Student: Which surface of the target does this antibody Fv cover? The target is a bacterial 8-oxo-dGTP diphosphatase: MSHSTSSLPNAGNCTARHLHVTCAIIERSGLVLAARRGPAMSMAGKWEFPGGKIEAGETATDCLRRELMEELTISARIGPALTPHTHHYSGILTVTLHPFLCTIEAGEPLAHEHDHLLWLPPAELAALDWAAADLPVLAEYLARR
The starting Fv is: VH: EVQLEQSGAELMKPGASVKISCKATGYIPDISGFEWIKQRPGHSLEWIGEINEQFDEIYYNEKVKGKVTFTADASSNTAYMQLSSLTSEDSAVYYCARLTEDFQYWGQGTTLTVSS VL: DIELTQSPATLSVTPGDSVSLSCRASQSIKIRLHWYQQKSHESPRLLIKYAFERLSGIPSRFSGSGSGTDFTLSINSVETEDFGVYFCQQVKDVPLTFGGGTKLDIK

Structure prediction before any mutation:
Amino acid sequence: MSHSTSSLPNAGNCTARHLHVTCAIIERSGLVLAARRGPAMSMAGKWEFPGGKIEAGETATDCLRRELMEELTISARIGPALTPHTHHYSGILTVTLHPFLCTIEAGEPLAHEHDHLLWLPPAELAALDWAAADLPVLAEYLARR
Amino acid sequence: EVQLEQSGAELMKPGASVKISCKATGYIPDISGFEWIKQRPGHSLEWIGEINEQFDEIYYNEKVKGKVTFTADASSNTAYMQLSSLTSEDSAVYYCARLTEDFQYWGQGTTLTVSS
Amino acid sequence: DIELTQSPATLSVTPGDSVSLSCRASQSIKIRLHWYQQKSHESPRLLIKYAFERLSGIPSRFSGSGSGTDFTLSINSVETEDFGVYFCQQVKDVPLTFGGGTKLDIK
């Protein structure tokens, strides 16, 4: 597993890092949105549920709503959370994904950094080449359907 | 409803230390931290930092490095801010605040007066 | 640090007037700007988050707009309860910073 050079929090320690990231399982008309990471992103070409790092001064759900507006130009209703899943990239980087079921209130998804968006039935999601951190989230989502 | 209750006003001498508390009561349905904000009379608001006890993360404004220490007690849902080596520049109202999905809740403020 | 410049410093109006308060960031903060109201001897009150999201219970006469570096808080038909100081805050980078405020006074 390769590690990425992610941004650092202002905690004054550069050794071990634990990032908390939101992600959205966006449902519309029986389909689920998957986003492919663009060439300027780490793990380029891998598929993920869109979201972003939770920053100082915001809640998890505010973060996700903000990220969906910034990344996809959509206004989303943030629904129930799924189980947070922790992924260990390296001896110095750990990421916990905080997944939420979401629906779109306004706008049509338009990617700004992702290079491809797909709406797929749940049954077809597993065929995509998912980022490793997203796999437990996908598995939980599929198991609960 | 969420409420933030801060400790009472403090009158301190230069060079002393003081610890201000902020107790959260009520239901907090989202992941959030405790923000600390300073306001001197006639001045704008100044962000001091944040302690997120849920993620074990602490952020300080660089301007307060070495002056301020945050701690929290998750069992009592209480955050603390300690100010050390007090000077007259530390005289201000200090607020704690906590975001939730629909609301932001603020403590009532703690007035700190540092005089010789 | 990201600086926020608010203008005007003071705005004198008659109840019923419509007003716009400006906040400018020293660099792009995308939509990561909050607006607060503070009345004398009170804690600040969050009105608008992320440039345009009005919080529950905030009257519809308040609205926010802008992105990047230029942001506006609009108050349509100012009411007597609206007088006080308004602050913007950026939430893109630590340290989170506030503008200097705009005082909304009765004319």

Tutor: Mainly a loop, I54 to T59, and the highly charged helix that follows, A60 to E70, with H20 and H98 on nearby strands. Antibody residues carry VH or VL, the rest are the target's, and numbering is sequential along each chain. All structures and outcomes here are computed predictions, with no binding measured.

Student: What happens with VH E57D + VL Y50F?

Tutor: VH E57 grazes H18 and H20, while VL Y50 hydrogen-bonds to E58 and rests against D62 and R66. Predicted affinity falls sharply, and no reliable binding mode emerges. Losing the tyrosine hydroxyl may matter, but the two substitutions cannot be separated.

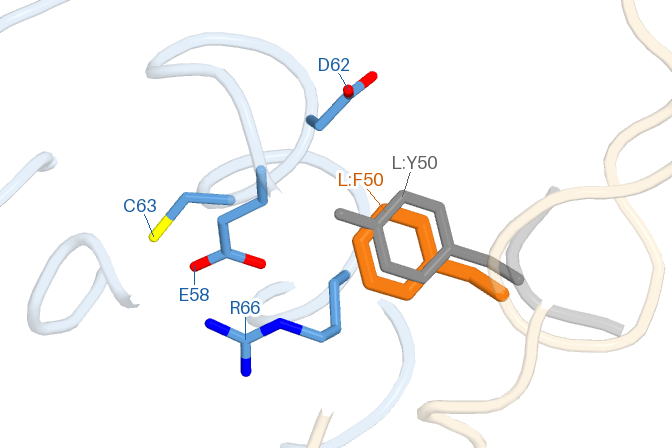
VL Y50F beside E58, D62 and R66, with the old side chain gray, the new one orange and target residues blue. The close-ups each come from a single predicted structure, whose polar contacts are dashed; the text goes by what most predictions agree on, which may be fewer bonds.

Student: And VH I31T + VH F55Y?

Tutor: VH I31 lies against A60 and H98, with a backbone hydrogen bond to A60, and VH F55 contacts H20, I54 and H98. This candidate is predicted to bind more tightly and becomes the parent sequence. The threonine only brushes E58 and T59, and the tyrosine keeps H20 and I54. VH S32 gains contact with G57 and E58, while VH D30 loses its hydrogen bond to T59. The antibody loop may settle better, though neither substitution can take sole credit.

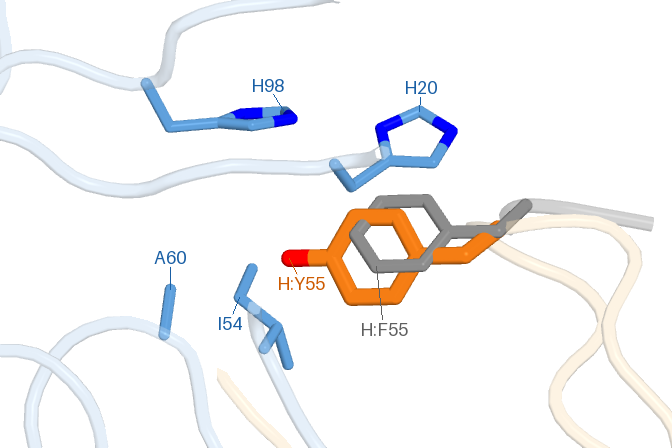
VH F55Y with H20, I54 and H98.

Student: What about VL R32N?

Tutor: VL R32 forms a salt bridge with E70 and lies against R66 despite their like charges. The calculation strongly disfavors the substitution and gives no dependable placement. A short, neutral asparagine probably cannot replace that bridge.

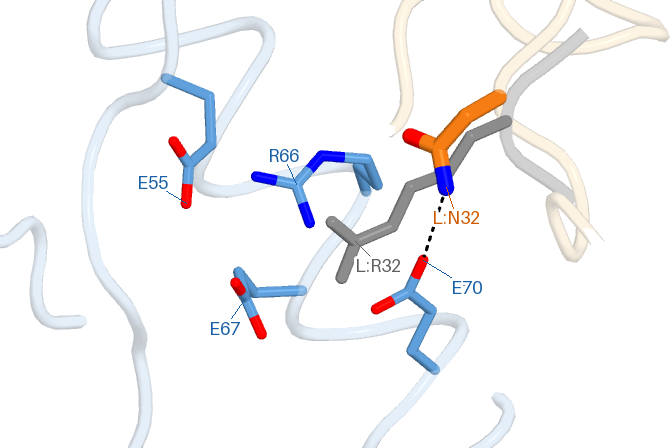
VL R32N among E55, R66, E67 and E70.

Student: How does VH Y55F + VH Y59K fare?

Tutor: VH Y55 sits against H20 and I54, and VH Y59 against A56. Predicted affinity is about unchanged, so the parent sequence stays. The phenylalanine adds contact with H98 while the lysine hardly reaches A56, but their separate effects cannot be read from this pair.

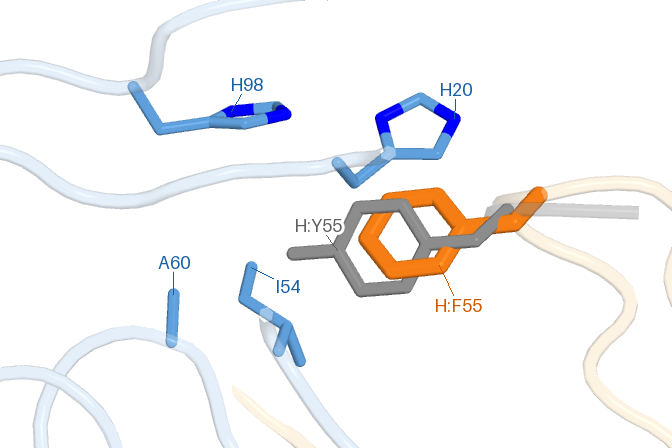
VH Y55F near H20, I54 and H98.

Student: And VH Y55H + VH Y59F at the same positions?

Tutor: These replace the same tyrosines, over H20 and I54 and over A56. There is no clear predicted gain or loss, and neither is kept. Both new rings preserve the packing, and VH H55 adds a hydrogen bond to H20 involving backbone. The hydroxyls seem dispensable in this combination.

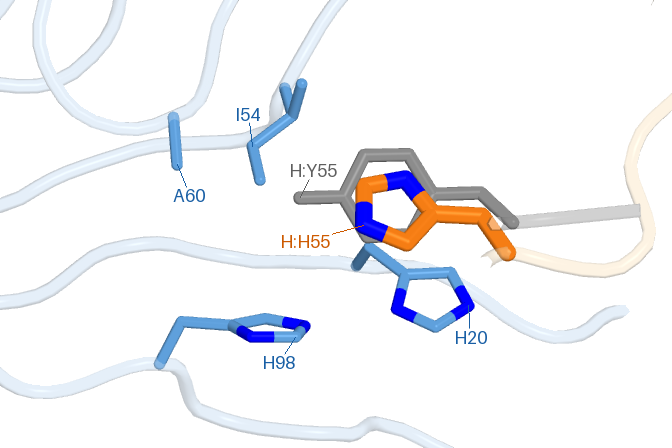
VH Y55H beside H20, I54 and H98.

Student: What does VH S32L do?

Tutor: VH S32 nestles against G57 and E58. Leucine is predicted to impair binding severely, leaving no trustworthy complex. There is probably too little room for a bulky side chain against this loop.

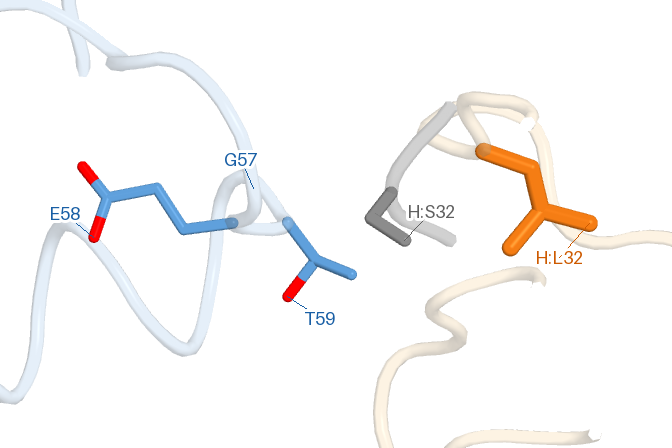
VH S32L with G57, E58 and T59.

Student: What about VL I31L?

Tutor: VL I31 lies on the helix, touching R66, M69 and E70. The candidate is predicted to bind more weakly. Leucine retains only M69, while VL R32 loses its packing against E70 and VL Y50 its packing against E58. Isoleucine branches closer to the backbone, which apparently fits this surface better at the same size.

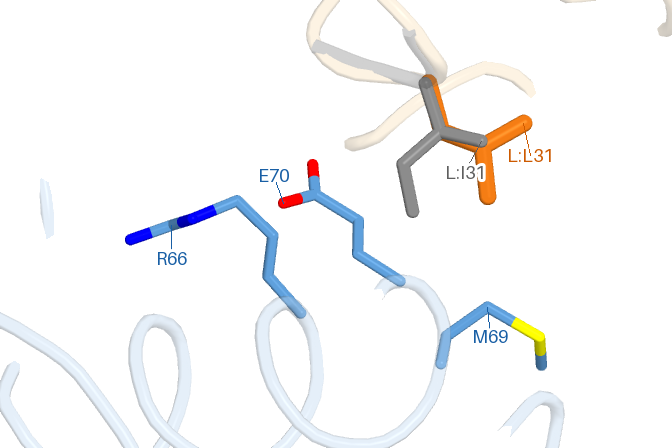
VL I31L beside R66, M69 and E70.

Student: And VH S32E + VL Y50E?

Tutor: The serine contacts G57 and E58; the tyrosine hydrogen-bonds to E58 and covers E58, D62 and R66. The predicted loss is large, and the Fv cannot be placed with confidence. New carboxylates near E58 and D62 could be repelled, though crowding or the missing ring could also be responsible.

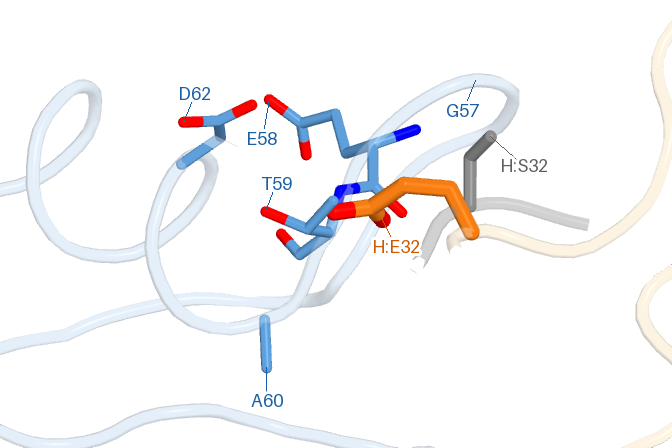
VH S32E overlaid on the parent sequence's pose, with G57, E58, T59 and D62.

Student: What does VH Y55F do alone?

Tutor: VH Y55 rests on H20 and I54. Predicted affinity falls steeply. Phenylalanine keeps both and adds H98, while VH D30 loses a hydrogen bond to the T61 backbone. The contacts do not explain so large a drop. The same substitution is tolerated alongside VH Y59K, so its effect seems to depend on context.

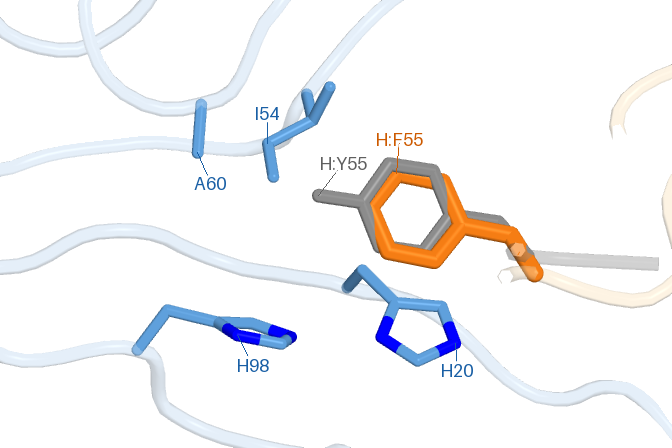
VH Y55F with H20, I54, A60 and H98.

Student: How about VL R32Y?

Tutor: This replaces the arginine that leans on R66 and pairs with E70. The candidate is predicted to bind far more weakly, with no settled arrangement. Tyrosine offers bulk but, like asparagine, no positive charge, which suggests that the charge matters.

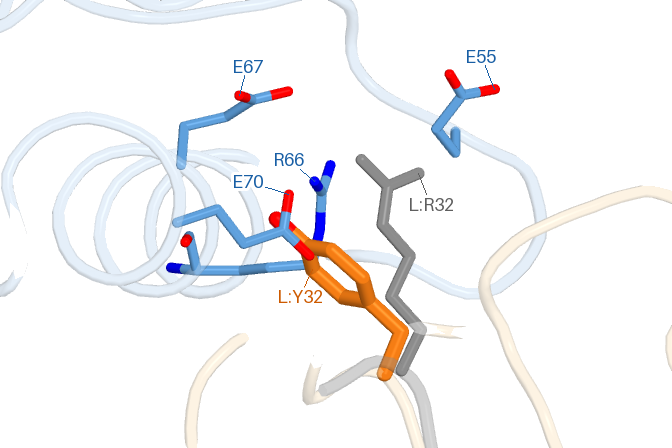
VL R32Y overlaid on the parent sequence's pose, with E55, R66, E67 and E70.

Student: And VL K49N + VL E53Y?

Tutor: The framework residue VL K49 forms a salt bridge with D62, and VL E53 with R65; each also lies near the other's partner, a like charge. The pair is heavily disfavored by the calculation, and no reliable contacts can be read. Removing these complementary charges is a plausible cause, with each one's share unknown.

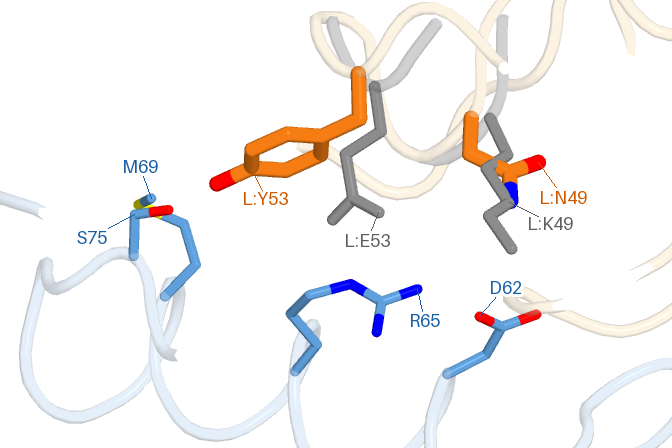
VL K49N + VL E53Y overlaid on the parent sequence's pose, with D62, R65 and M69.

Student: What happens with VH E57R + VH L99S?

Tutor: VH E57 just grazes H18, and VH L99 skims G57, T59 and D62. Predicted affinity rises, making this the parent sequence. The arginine hydrogen-bonds to the backbone of I54 and E55, while the serine only brushes G57 and T59. VL R32 gains a salt bridge with E55, and VL E53 is no longer close to D62, although VH D30 loses its bond to the T61 backbone and VL K49 its packing against D62. Arginine's reach toward backbone carbonyls may explain the gain, but the serine could contribute too.

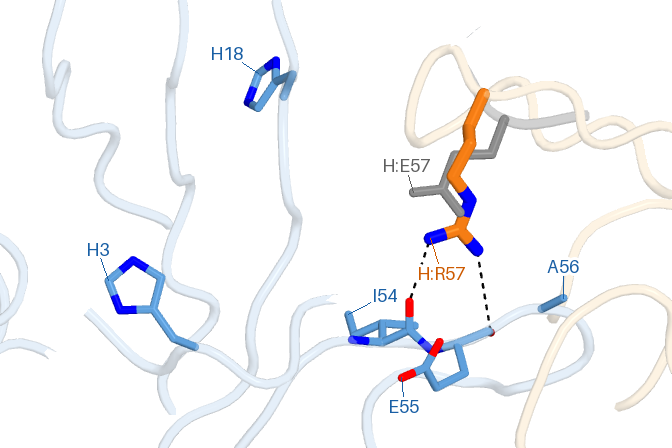
VH E57R with H18, I54, E55 and A56.

Student: What about VH E35S + VL R32E?

Tutor: VH E35 hydrogen-bonds to the G57 backbone, and VL R32 now pairs with E55, E67 and E70. The result is a large predicted loss, without a credible binding mode. Glutamate would probably be repelled by that acidic cluster, consistent with the other replacements of this arginine, though VH E35S may add to the damage.

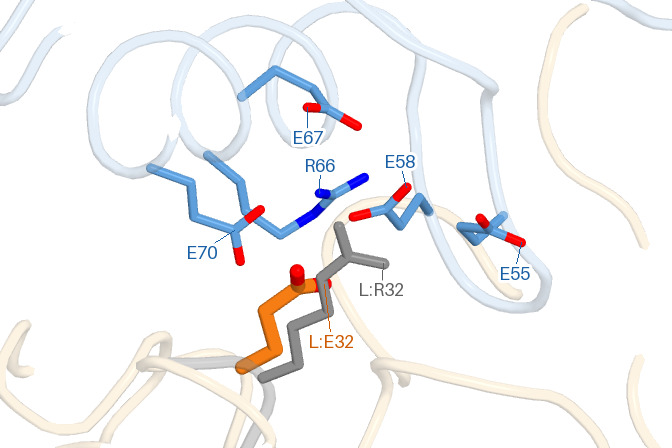
VL R32E overlaid on the parent sequence's pose, with E55, R66, E67 and E70.

Student: And VL V91K?

Tutor: VL V91 has no steady contact with the target. Lysine is predicted to improve binding and joins the parent sequence. It hydrogen-bonds to the G57 backbone, while VH E35 gives up its own bond there and VL R32 loses its bridge to E67. The long side chain likely brings a donor across a gap that valine cannot span.

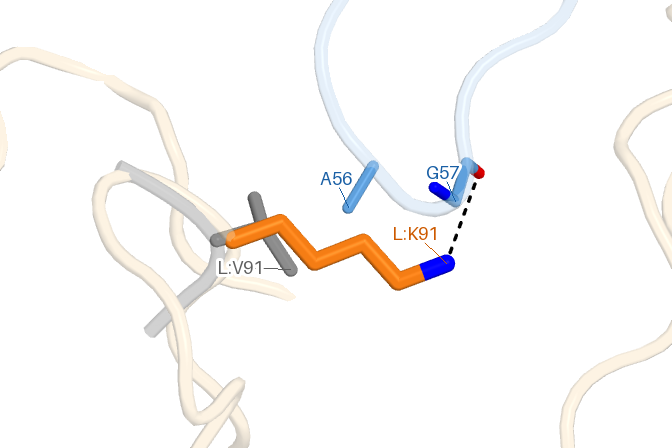
VL V91K beside A56 and G57.

Student: How does VH S99D fare?

Tutor: VH S99 makes only glancing contact with G57 and T59. Predicted affinity holds about level, and the serine stays. Aspartate sits near the like-charged D62, while VL K91 gains packing against G57, so small effects may cancel.

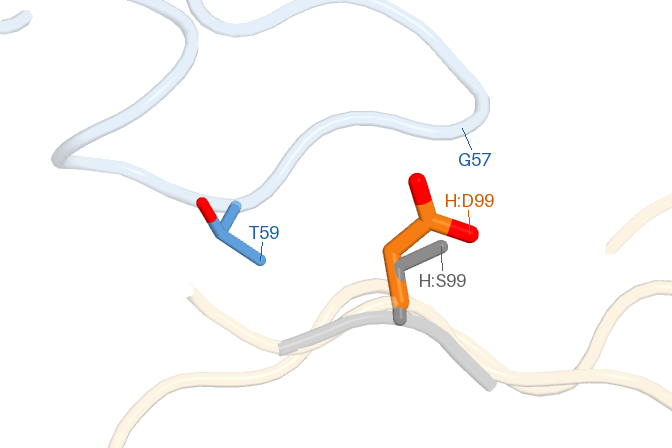
VH S99D with G57 and T59.

Student: Which design comes out best overall?

Tutor: The one carrying VH I31T + VH F55Y + VH E57R + VH L99S + VL V91K. It is predicted to bind much more tightly than the starting Fv, with a confidently modelled interface: VH: EVQLEQSGAELMKPGASVKISCKATGYIPDTSGFEWIKQRPGHSLEWIGEINEQYDRIYYNEKVKGKVTFTADASSNTAYMQLSSLTSEDSAVYYCARSTEDFQYWGQGTTLTVSS VL: DIELTQSPATLSVTPGDSVSLSCRASQSIKIRLHWYQQKSHESPRLLIKYAFERLSGIPSRFSGSGSGTDFTLSINSVETEDFGVYFCQQKKDVPLTFGGGTKLDIK

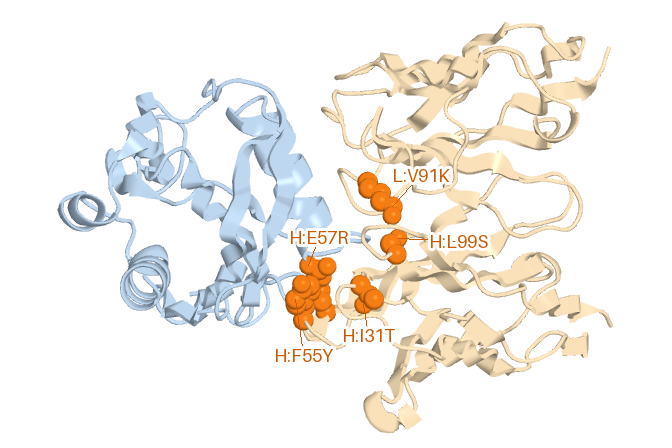
The final complex, with the target pale blue, the Fv pale orange and side chains that differ from the start as orange spheres.

Student: So what does this target want from a binder?

Tutor: Along the loop, the predictions favor long, positive hydrogen-bond donors that reach the backbone: VL K91 at G57 and, with less certain credit, VH R57 at I54 and E55. They favor a small VH S32 against G57, and retain VH E50 bonded to that backbone and VH D30 bonded to A60 and T61. VH Y55 supplies a ring over H20 and I54, where alternatives seem to depend on context. VH positions 59 and 99 appear more tolerant.

Along the helix, they favor matching charges, most clearly VL R32 facing E55 and E70. The modelled interface also pairs VL K49 with D62, and VL E53 and VH E101 with R65. VL I31 provides a branched hydrophobic fit over R66, M69 and E70, and VL Y50 a ring whose hydroxyl can reach E58.

The predictions argue against removing the charge of VL R32, enlarging VH S32, or making VL I31L or VH Y55F alone. Replacing VL Y50 or neutralizing VL K49 and VL E53 also looks risky, though that evidence comes only from paired substitutions.